Shaping an antibody interface against a dodecin domain protein

A glutamate at the end of a helix stands out in this site on the dodecin domain-containing protein of Sphingomonas sp. BK235, placing a negative charge beside a largely nonpolar patch. The binder is an antibody Fv that spans this helix and a neighbouring strand. All structures and outcomes described here come from computation, so they are plausible predictions that no experiment has checked.

Target sequence: MPRFAITYSGAGMANVSVERHDSRAEARRAAVSTATSMLLAEGDRFQQGAVDCEVRHEVTGRAERFRVTLSVQKVA

Starting design: VH: QVQLEQSGAEVKKPGSSVKVSCKASGPTANYYAISWVRQAPGQGLEWMGRILPLTGYANYAQKFQGRVTFTADKSTATSYMELRSLKSEDTAVYYCARERFFGKVYGMDVWGLGTTVTVSS VL: DIVMTQSPLSLPVIPGEPASISCRSSQSLLYSNGINYLDWYLQKPGQSPQLLIYLASNRFSGVPDRFSGSGSGTDFTLTISRVEAEDVGVYYCLQTLQVQPRTFGGGTKLEIK

Co-folded model of the target and the binder:
Amino acid sequence: MPRFAITYSGAGMANVSVERHDSRAEARRAAVSTATSMLLAEGDRFQQGAVDCEVRHEVTGRAERFRVTLSVQKVA
Amino acid sequence: QVQLEQSGAEVKKPGSSVKVSCKASGPTANYYAISWVRQAPGQGLEWMGRILPLTGYANYAQKFQGRVTFTADKSTATSYMELRSLKSEDTAVYYCARERFFGKVYGMDVWGLGTTVTVSS
Amino acid sequence: DIVMTQSPLSLPVIPGEPASISCRSSQSLLYSNGINYLDWYLQKPGQSPQLLIYLASNRFSGVPDRFSGSGSGTDFTLTISRVEAEDVGVYYCLQTLQVQPRTFGGGTKLEIK
């Protein structure tokens, strides 16, 4: 089971979690789950409600970068 | 002002299962990870894994993979740890703890009081 | 797995004197972002563990400033500048860089003489 370094960043803060997953797709799902929880728990700390993520395979160095956002918009 | 309330002590026979509950209070109860940590009598702390109650996503220590299941019920803000095929070496106090991910504080900042599980023949 | 080794196993201290507790990891806990993924916890007699220091050197809210964390990479130290009676208990380090599993040190029992 390969290792992935999952990096989270926003509002001048950063964290990393080194996790074993069966695939890059599973690592990405874990990252999205974590980022979503962060936004709901502490979203007021991110002015635009966003967490930047990087999922990097530790052996190959291949990385995927994406942004998870939470927004609330008035609808009329 | 988060508090974690755990279920009461249990006495179990080898080969059976135990399910320990951990109820979180407060308006953000479902948004933080819940970690499970155990401590055998006279021994140190052992991390078992964590769950994200919001999504149900869980990470397990390899040692427990296949034998432990974490679940969460968002409507009651209660997380559960089920340990199967119990052995005498599973006799321990089982703690749940809230884990902060982000912001100025990291780590397991709120702990339950622990649930004693005794496995005896 | 990352193995965490604490020393000493037991540490008797006279109140008012300093104490130091060592924690060593089998692998570096310093990630390329410049952060060390090492926490310290205290378990007082009969109580649940409590967070003292996170990310090697950051004091948790409400923790007295006589507690400080230092070190980097594989070597970390918890220092208590003046030990008080309420500081008795078992101190654990925890590596949080790798998740499967996260690993605690074996513990250091602080005792007052």

Binder residues are marked HC for the heavy chain or LC for the light chain, and unmarked residues belong to the target. Numbering runs sequentially along each chain.

At the start, HC R100 forms a salt bridge with the glutamate, E42, while HC Y31 and HC Y32 cover the helix end from L40 to E42. HC F101 and HC F102 lie against M38 and its surroundings. The light chain follows the strand, where LC L97 and LC V99 form backbone hydrogen bonds with V18. Each candidate is built on the best design so far and compared with it.

The first candidate carries LC Q100Y, and the modelled interface deteriorates sharply. The glutamine in CDR-L3 hydrogen bonds to the backbone of R20, whereas tyrosine only rests against that residue. Heavy-chain contacts with T36 and M13 also disappear. A bulky ring seems a poor replacement for a polar group that can reach the strand backbone.

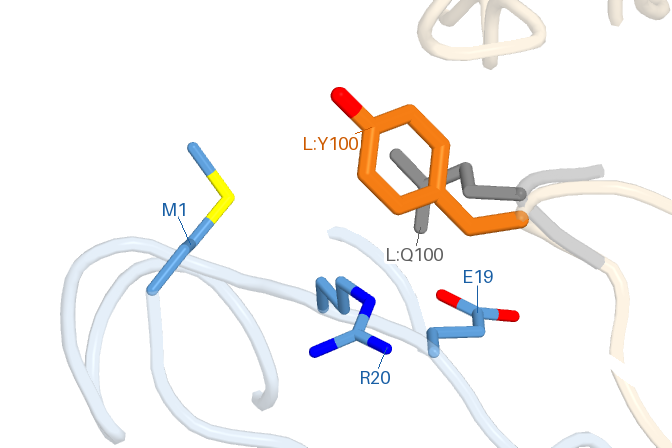
LC Q100Y near E19 and R20, with the old side chain in gray, the new one in orange and target residues in blue. Dashes in these pictures mark polar contacts in a single prediction; a bond that most other predictions lack is treated as absent in the text.

With HC Y32L/T55N, the modelled interface again deteriorates greatly. Leucine in CDR-H1 fails to keep the tyrosine's packing against A41 and E42, and asparagine in CDR-H2 only grazes S33, to which threonine hydrogen bonds. HC F101 also loses T34 and S37. Contact thins along the helix, although the cost cannot be divided between the substitutions.

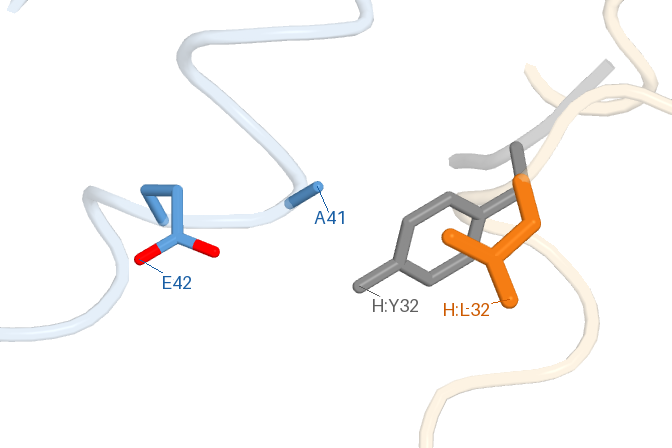
HC Y32L beside A41 and E42.

Combining HC Y32S with LC Y31R makes the modelled interface deteriorate severely. The original tyrosines cover separate patches, A41 and E42 for the heavy chain and A5 and V16 for the light. The candidate cannot be placed reliably on the target, so its new contacts are unknown. Removing aromatic surface from both sides at once may be the cause.

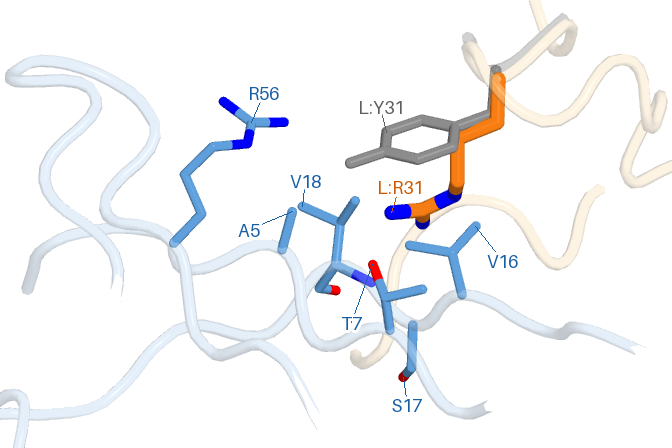
LC Y31R, laid onto the earlier design's pose, near A5, T7, V16 and V18.

HC Y31W follows, and the modelled interface deteriorates by a wide margin. Tyrosine here lies against L40 and A41, but the tryptophan variant has no dependable docking arrangement, leaving no contacts to explain the result. Evidently an aromatic ring alone is not enough, and its size or shape may matter.

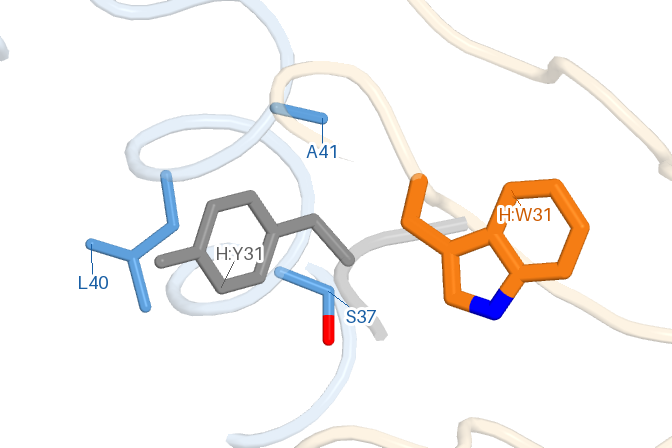
HC Y31W, laid onto the earlier design's pose, beside S37, L40 and A41.

The next candidate makes the substitution HC Y106N, and the modelled interface improves. The CDR-H3 tyrosine hydrogen bonds to the A14 backbone and leans on N15, while asparagine hardly reaches N15. Elsewhere HC Y32 gains a hydrogen bond to E42, and HC F101 loses S37. These contacts do not readily explain the gain, though a smaller residue may let the loop settle differently. The substitution is carried forward.

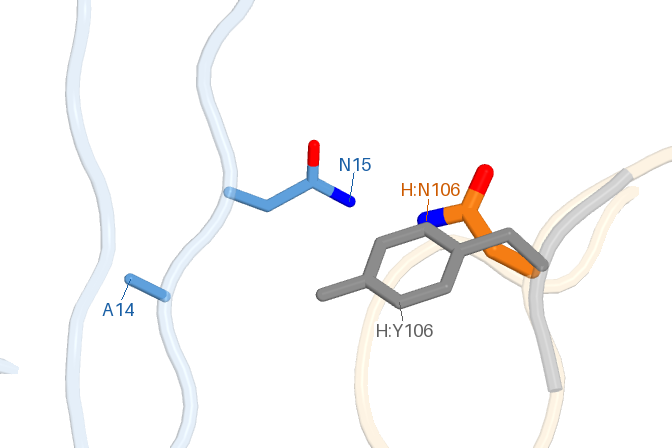
HC Y106N next to A14 and N15.

When HC G103L is paired with LC Q100D, the modelled interface improves further. Glycine only brushes M13 and E42, whereas leucine packs against A14 and forms a main-chain hydrogen bond with G12. Aspartate keeps the bond to the R20 backbone and adds another from its own backbone, along with packing against E19 and R20 and a salt bridge to the arginine.

Nearby, E19 exchanges its salt bridge with HC R50 for hydrogen bonds with HC Y57 and HC N59. Both the loop contact and the charge pairing plausibly help, but neither is isolated here. Both substitutions enter the best design so far.

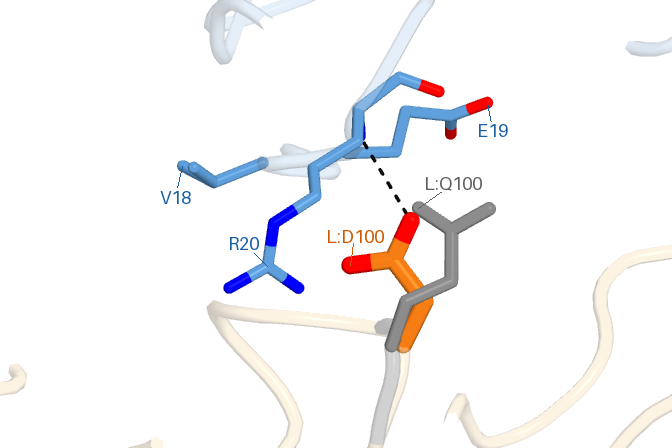
LC Q100D alongside V18, E19 and R20.

HC Y32F/T55V leaves the modelled interface essentially unchanged. Each substitution removes a hydroxyl, giving up hydrogen bonds to the A41 backbone and to S33 respectively, yet each preserves the packing. Set beside the earlier leucine and asparagine pair, this suggests that shape matters more than hydrogen bonding at these positions. Tyrosine and threonine stay.

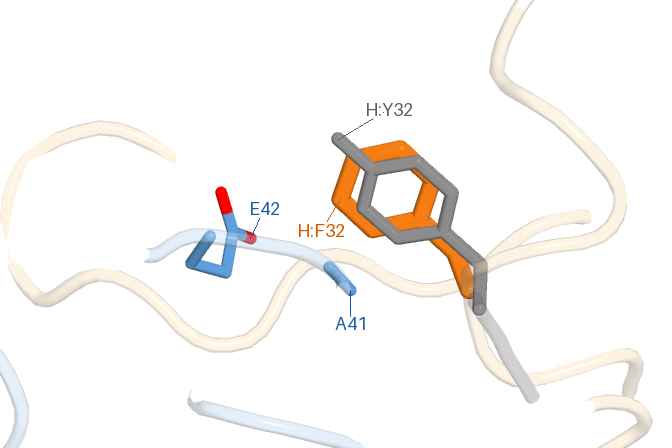
HC Y32F beside A41 and E42.

In the candidate with HC N59G and LC D100S, the modelled interface deteriorates steeply. Glycine has no side chain to hydrogen bond with E19, and neutral serine merely skims V18, E19 and R20, without the aspartate's salt bridge or hydrogen bonds. HC Y57 also loses H21. The likely problem is that both chains release the same charged stretch of strand.

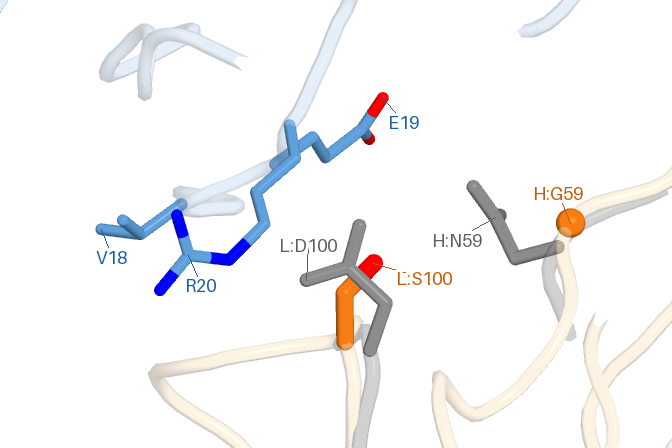
LC D100S and HC N59G around V18, E19 and R20.

HC F102V together with LC D100E also causes the modelled interface to deteriorate greatly. Valine still touches E42 but loses the phenylalanine's backbone hydrogen bond to it and the packing against G12 and M13. Glutamate retains the negative charge, yet makes only glancing contact with V18 and R20. The salt bridge therefore appears sensitive to side-chain length, although either substitution could account for the outcome.

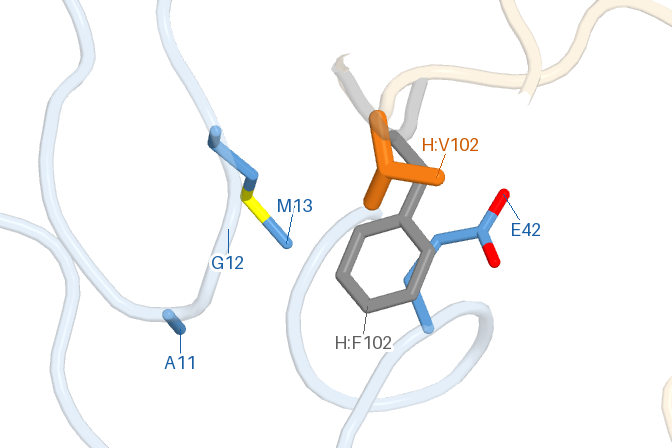
HC F102V near A11, G12, M13 and E42.

With HC F102P and LC L97M, the modelled interface deteriorates. Proline lies against Y8, N15, T34 and M38 in place of G12, M13 and E42, and the neighbouring HC F101 loses M38, A41 and its backbone bond to N15. Methionine keeps the backbone pairing with V18 but lacks leucine's packing against V16 and V18. Proline's constrained backbone may rearrange CDR-H3, and the new contacts apparently do not repay the combined losses.

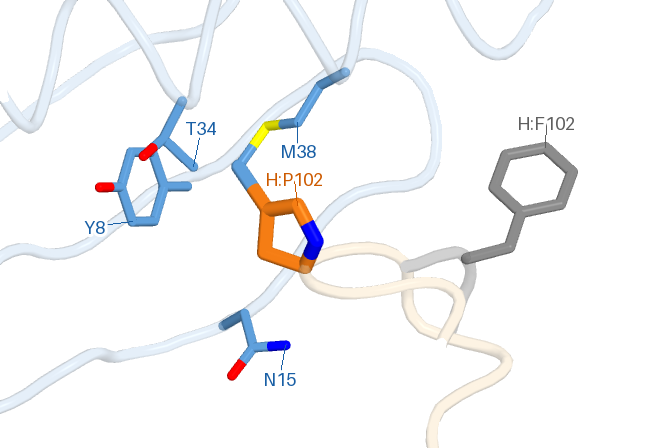
HC F102P, with the old binder laid onto the new pose, among Y8, N15, T34 and M38.

HC T28N/F101W comes next, and the modelled interface improves. Threonine has no lasting contact with the target, whereas asparagine hydrogen bonds to the backbone of L40 and A41. An amide suits a helix end, where backbone carbonyls often lack partners. Tryptophan keeps the phenylalanine's backbone bonds and its packing against M38, A41 and E42, while extending that packing to M13, N15 and S37. Either change could supply the gain, and both are carried forward.

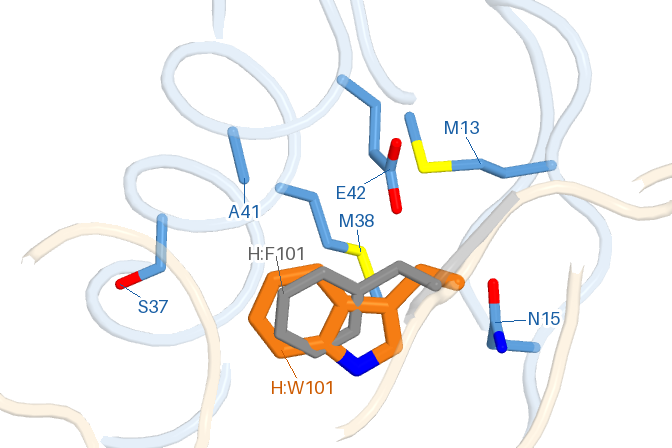
HC F101W among M13, N15, S37, M38, A41 and E42.

On substituting HC Y31R, the modelled interface deteriorates. Arginine still lies against L40 and A41 and even adds a hydrogen bond to the L40 backbone. However, HC W101 loses M13 and A41, and HC L52 loses S33. The local gain seems to come at the expense of packing elsewhere, consistent with tyrosine fitting this position particularly well.

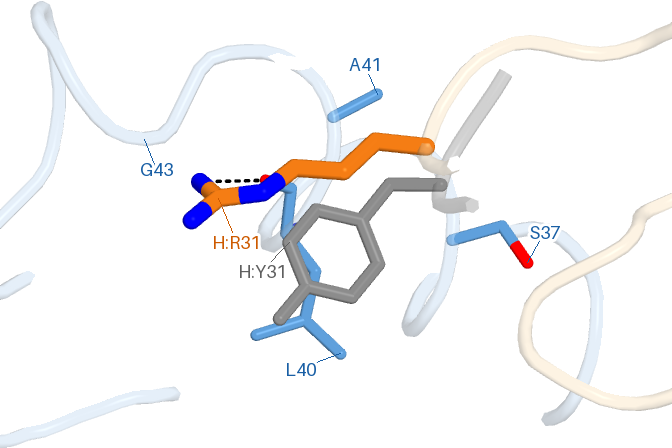
HC Y31R near S37, L40, A41 and G43.

With HC Y57L, the modelled interface holds about level. The CDR-H2 tyrosine hydrogen bonds to E19 and touches H21 and A30, while leucine rests against A30 and S33. HC R50 regains its salt bridge with E19, which may compensate for the missing hydroxyl. The substitution is not adopted.

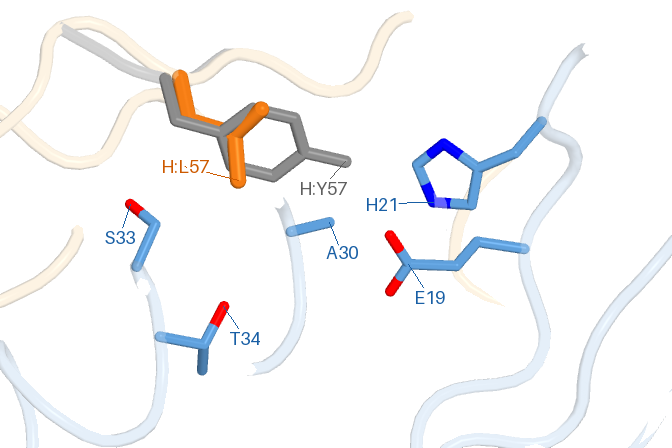
HC Y57L with E19, H21, A30 and S33.

The candidate LC Y31R/Y37W makes little difference to the modelled interface. In CDR-L1, arginine gives up the tyrosine's packing against A5, T7 and V16 for faint contact with A5 and E58. Tryptophan covers A14, N15 and V16 but loses a hydrogen bond to the A14 backbone, which now bonds to HC W101 and HC N106. Gains and losses may cancel, and the best design so far stands.

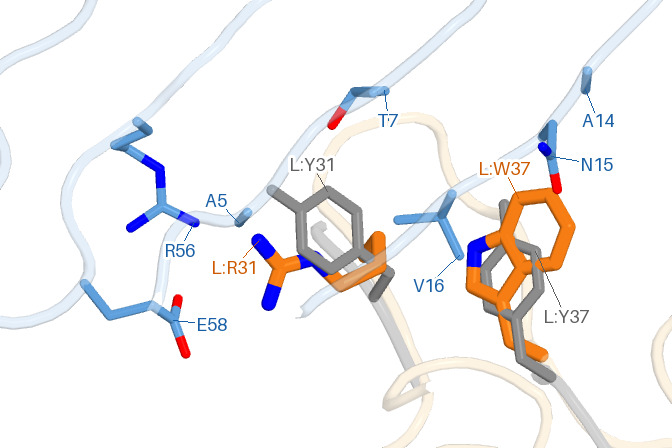
LC Y31R/Y37W near A5, T7, A14, N15, V16 and E58.

Under HC W101F/F102P, the modelled interface deteriorates drastically. Phenylalanine touches T34, S37 and M38, without the tryptophan's reach to M13 or its backbone bonds to N15 and E42. Proline keeps E42 but loses G12, and HC L103 lets go of G12 and A14. Since phenylalanine supports those backbone bonds in earlier designs, proline is a reasonable suspect, though it is never tested alone.

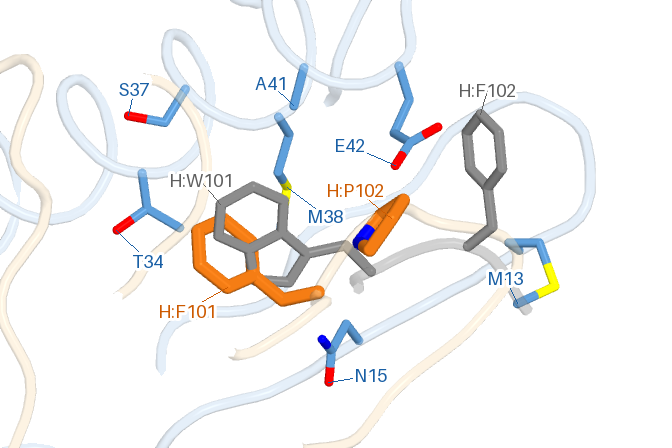
HC W101F/F102P among M13, N15, T34, S37, M38 and E42.

When LC D100S is made on its own, the modelled interface deteriorates. Serine scarcely reaches V18, and the salt bridge and hydrogen bonds with R20 vanish. HC N59 also loses its bond to E19. This isolates a contribution from the aspartate, which probably both pairs with R20 and steadies the contacts around it.

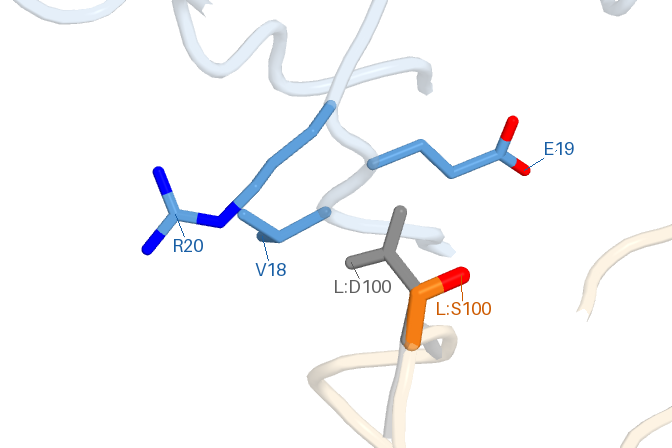
LC D100S alongside V18, E19 and R20.

The best design overall carries HC T28N/F101W/G103L/Y106N and LC Q100D. Its modelled interface improves greatly on that of the starting design and is predicted with confidence.

Final design: VH: QVQLEQSGAEVKKPGSSVKVSCKASGPNANYYAISWVRQAPGQGLEWMGRILPLTGYANYAQKFQGRVTFTADKSTATSYMELRSLKSEDTAVYYCARERWFLKVNGMDVWGLGTTVTVSS VL: DIVMTQSPLSLPVIPGEPASISCRSSQSLLYSNGINYLDWYLQKPGQSPQLLIYLASNRFSGVPDRFSGSGSGTDFTLTISRVEAEDVGVYYCLQTLQVDPRTFGGGTKLEIK

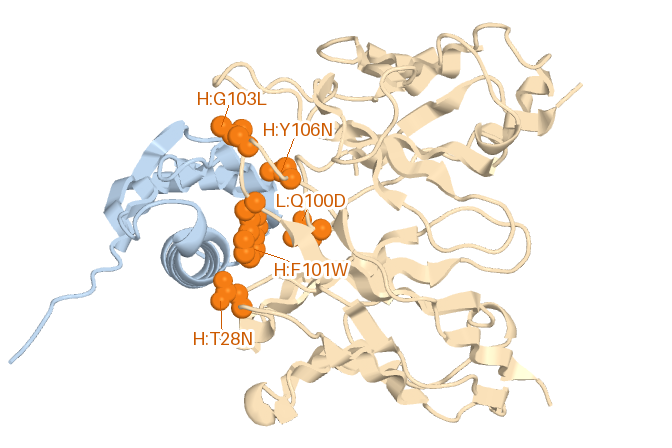
The final complex, with the target in pale blue, the binder in pale orange and side chains that differ from the start as orange spheres.

Against this target, the predictions favor a binder that holds the helix, loop and strand together. At the helix end they favor tyrosine at HC 31, tyrosine or phenylalanine at HC 32, an amide at HC 28 and the positive charge of HC R100 opposite E42. Between helix and loop they favor large nonpolar residues, HC W101, HC F102 and HC L103, in a segment whose backbone can hydrogen bond to the target, with the smaller asparagine at HC 106. Several of these preferences rest on paired substitutions or on contacts alone.

Along the strand, the predictions favor backbone pairing of LC L97 and LC V99 with V18, a polar partner for E19, and a short acidic side chain at LC 100 facing R20. HC 55 tolerates valine in the pairing tested, and HC 57 tolerates leucine. The predictions argue against tryptophan or arginine at HC 31 and against tyrosine or serine at LC 100. With less certainty, because other substitutions accompany them, they also disfavor nonaromatic residues at HC 32, glycine at HC 59, valine or proline at HC 102, and glutamate at LC 100.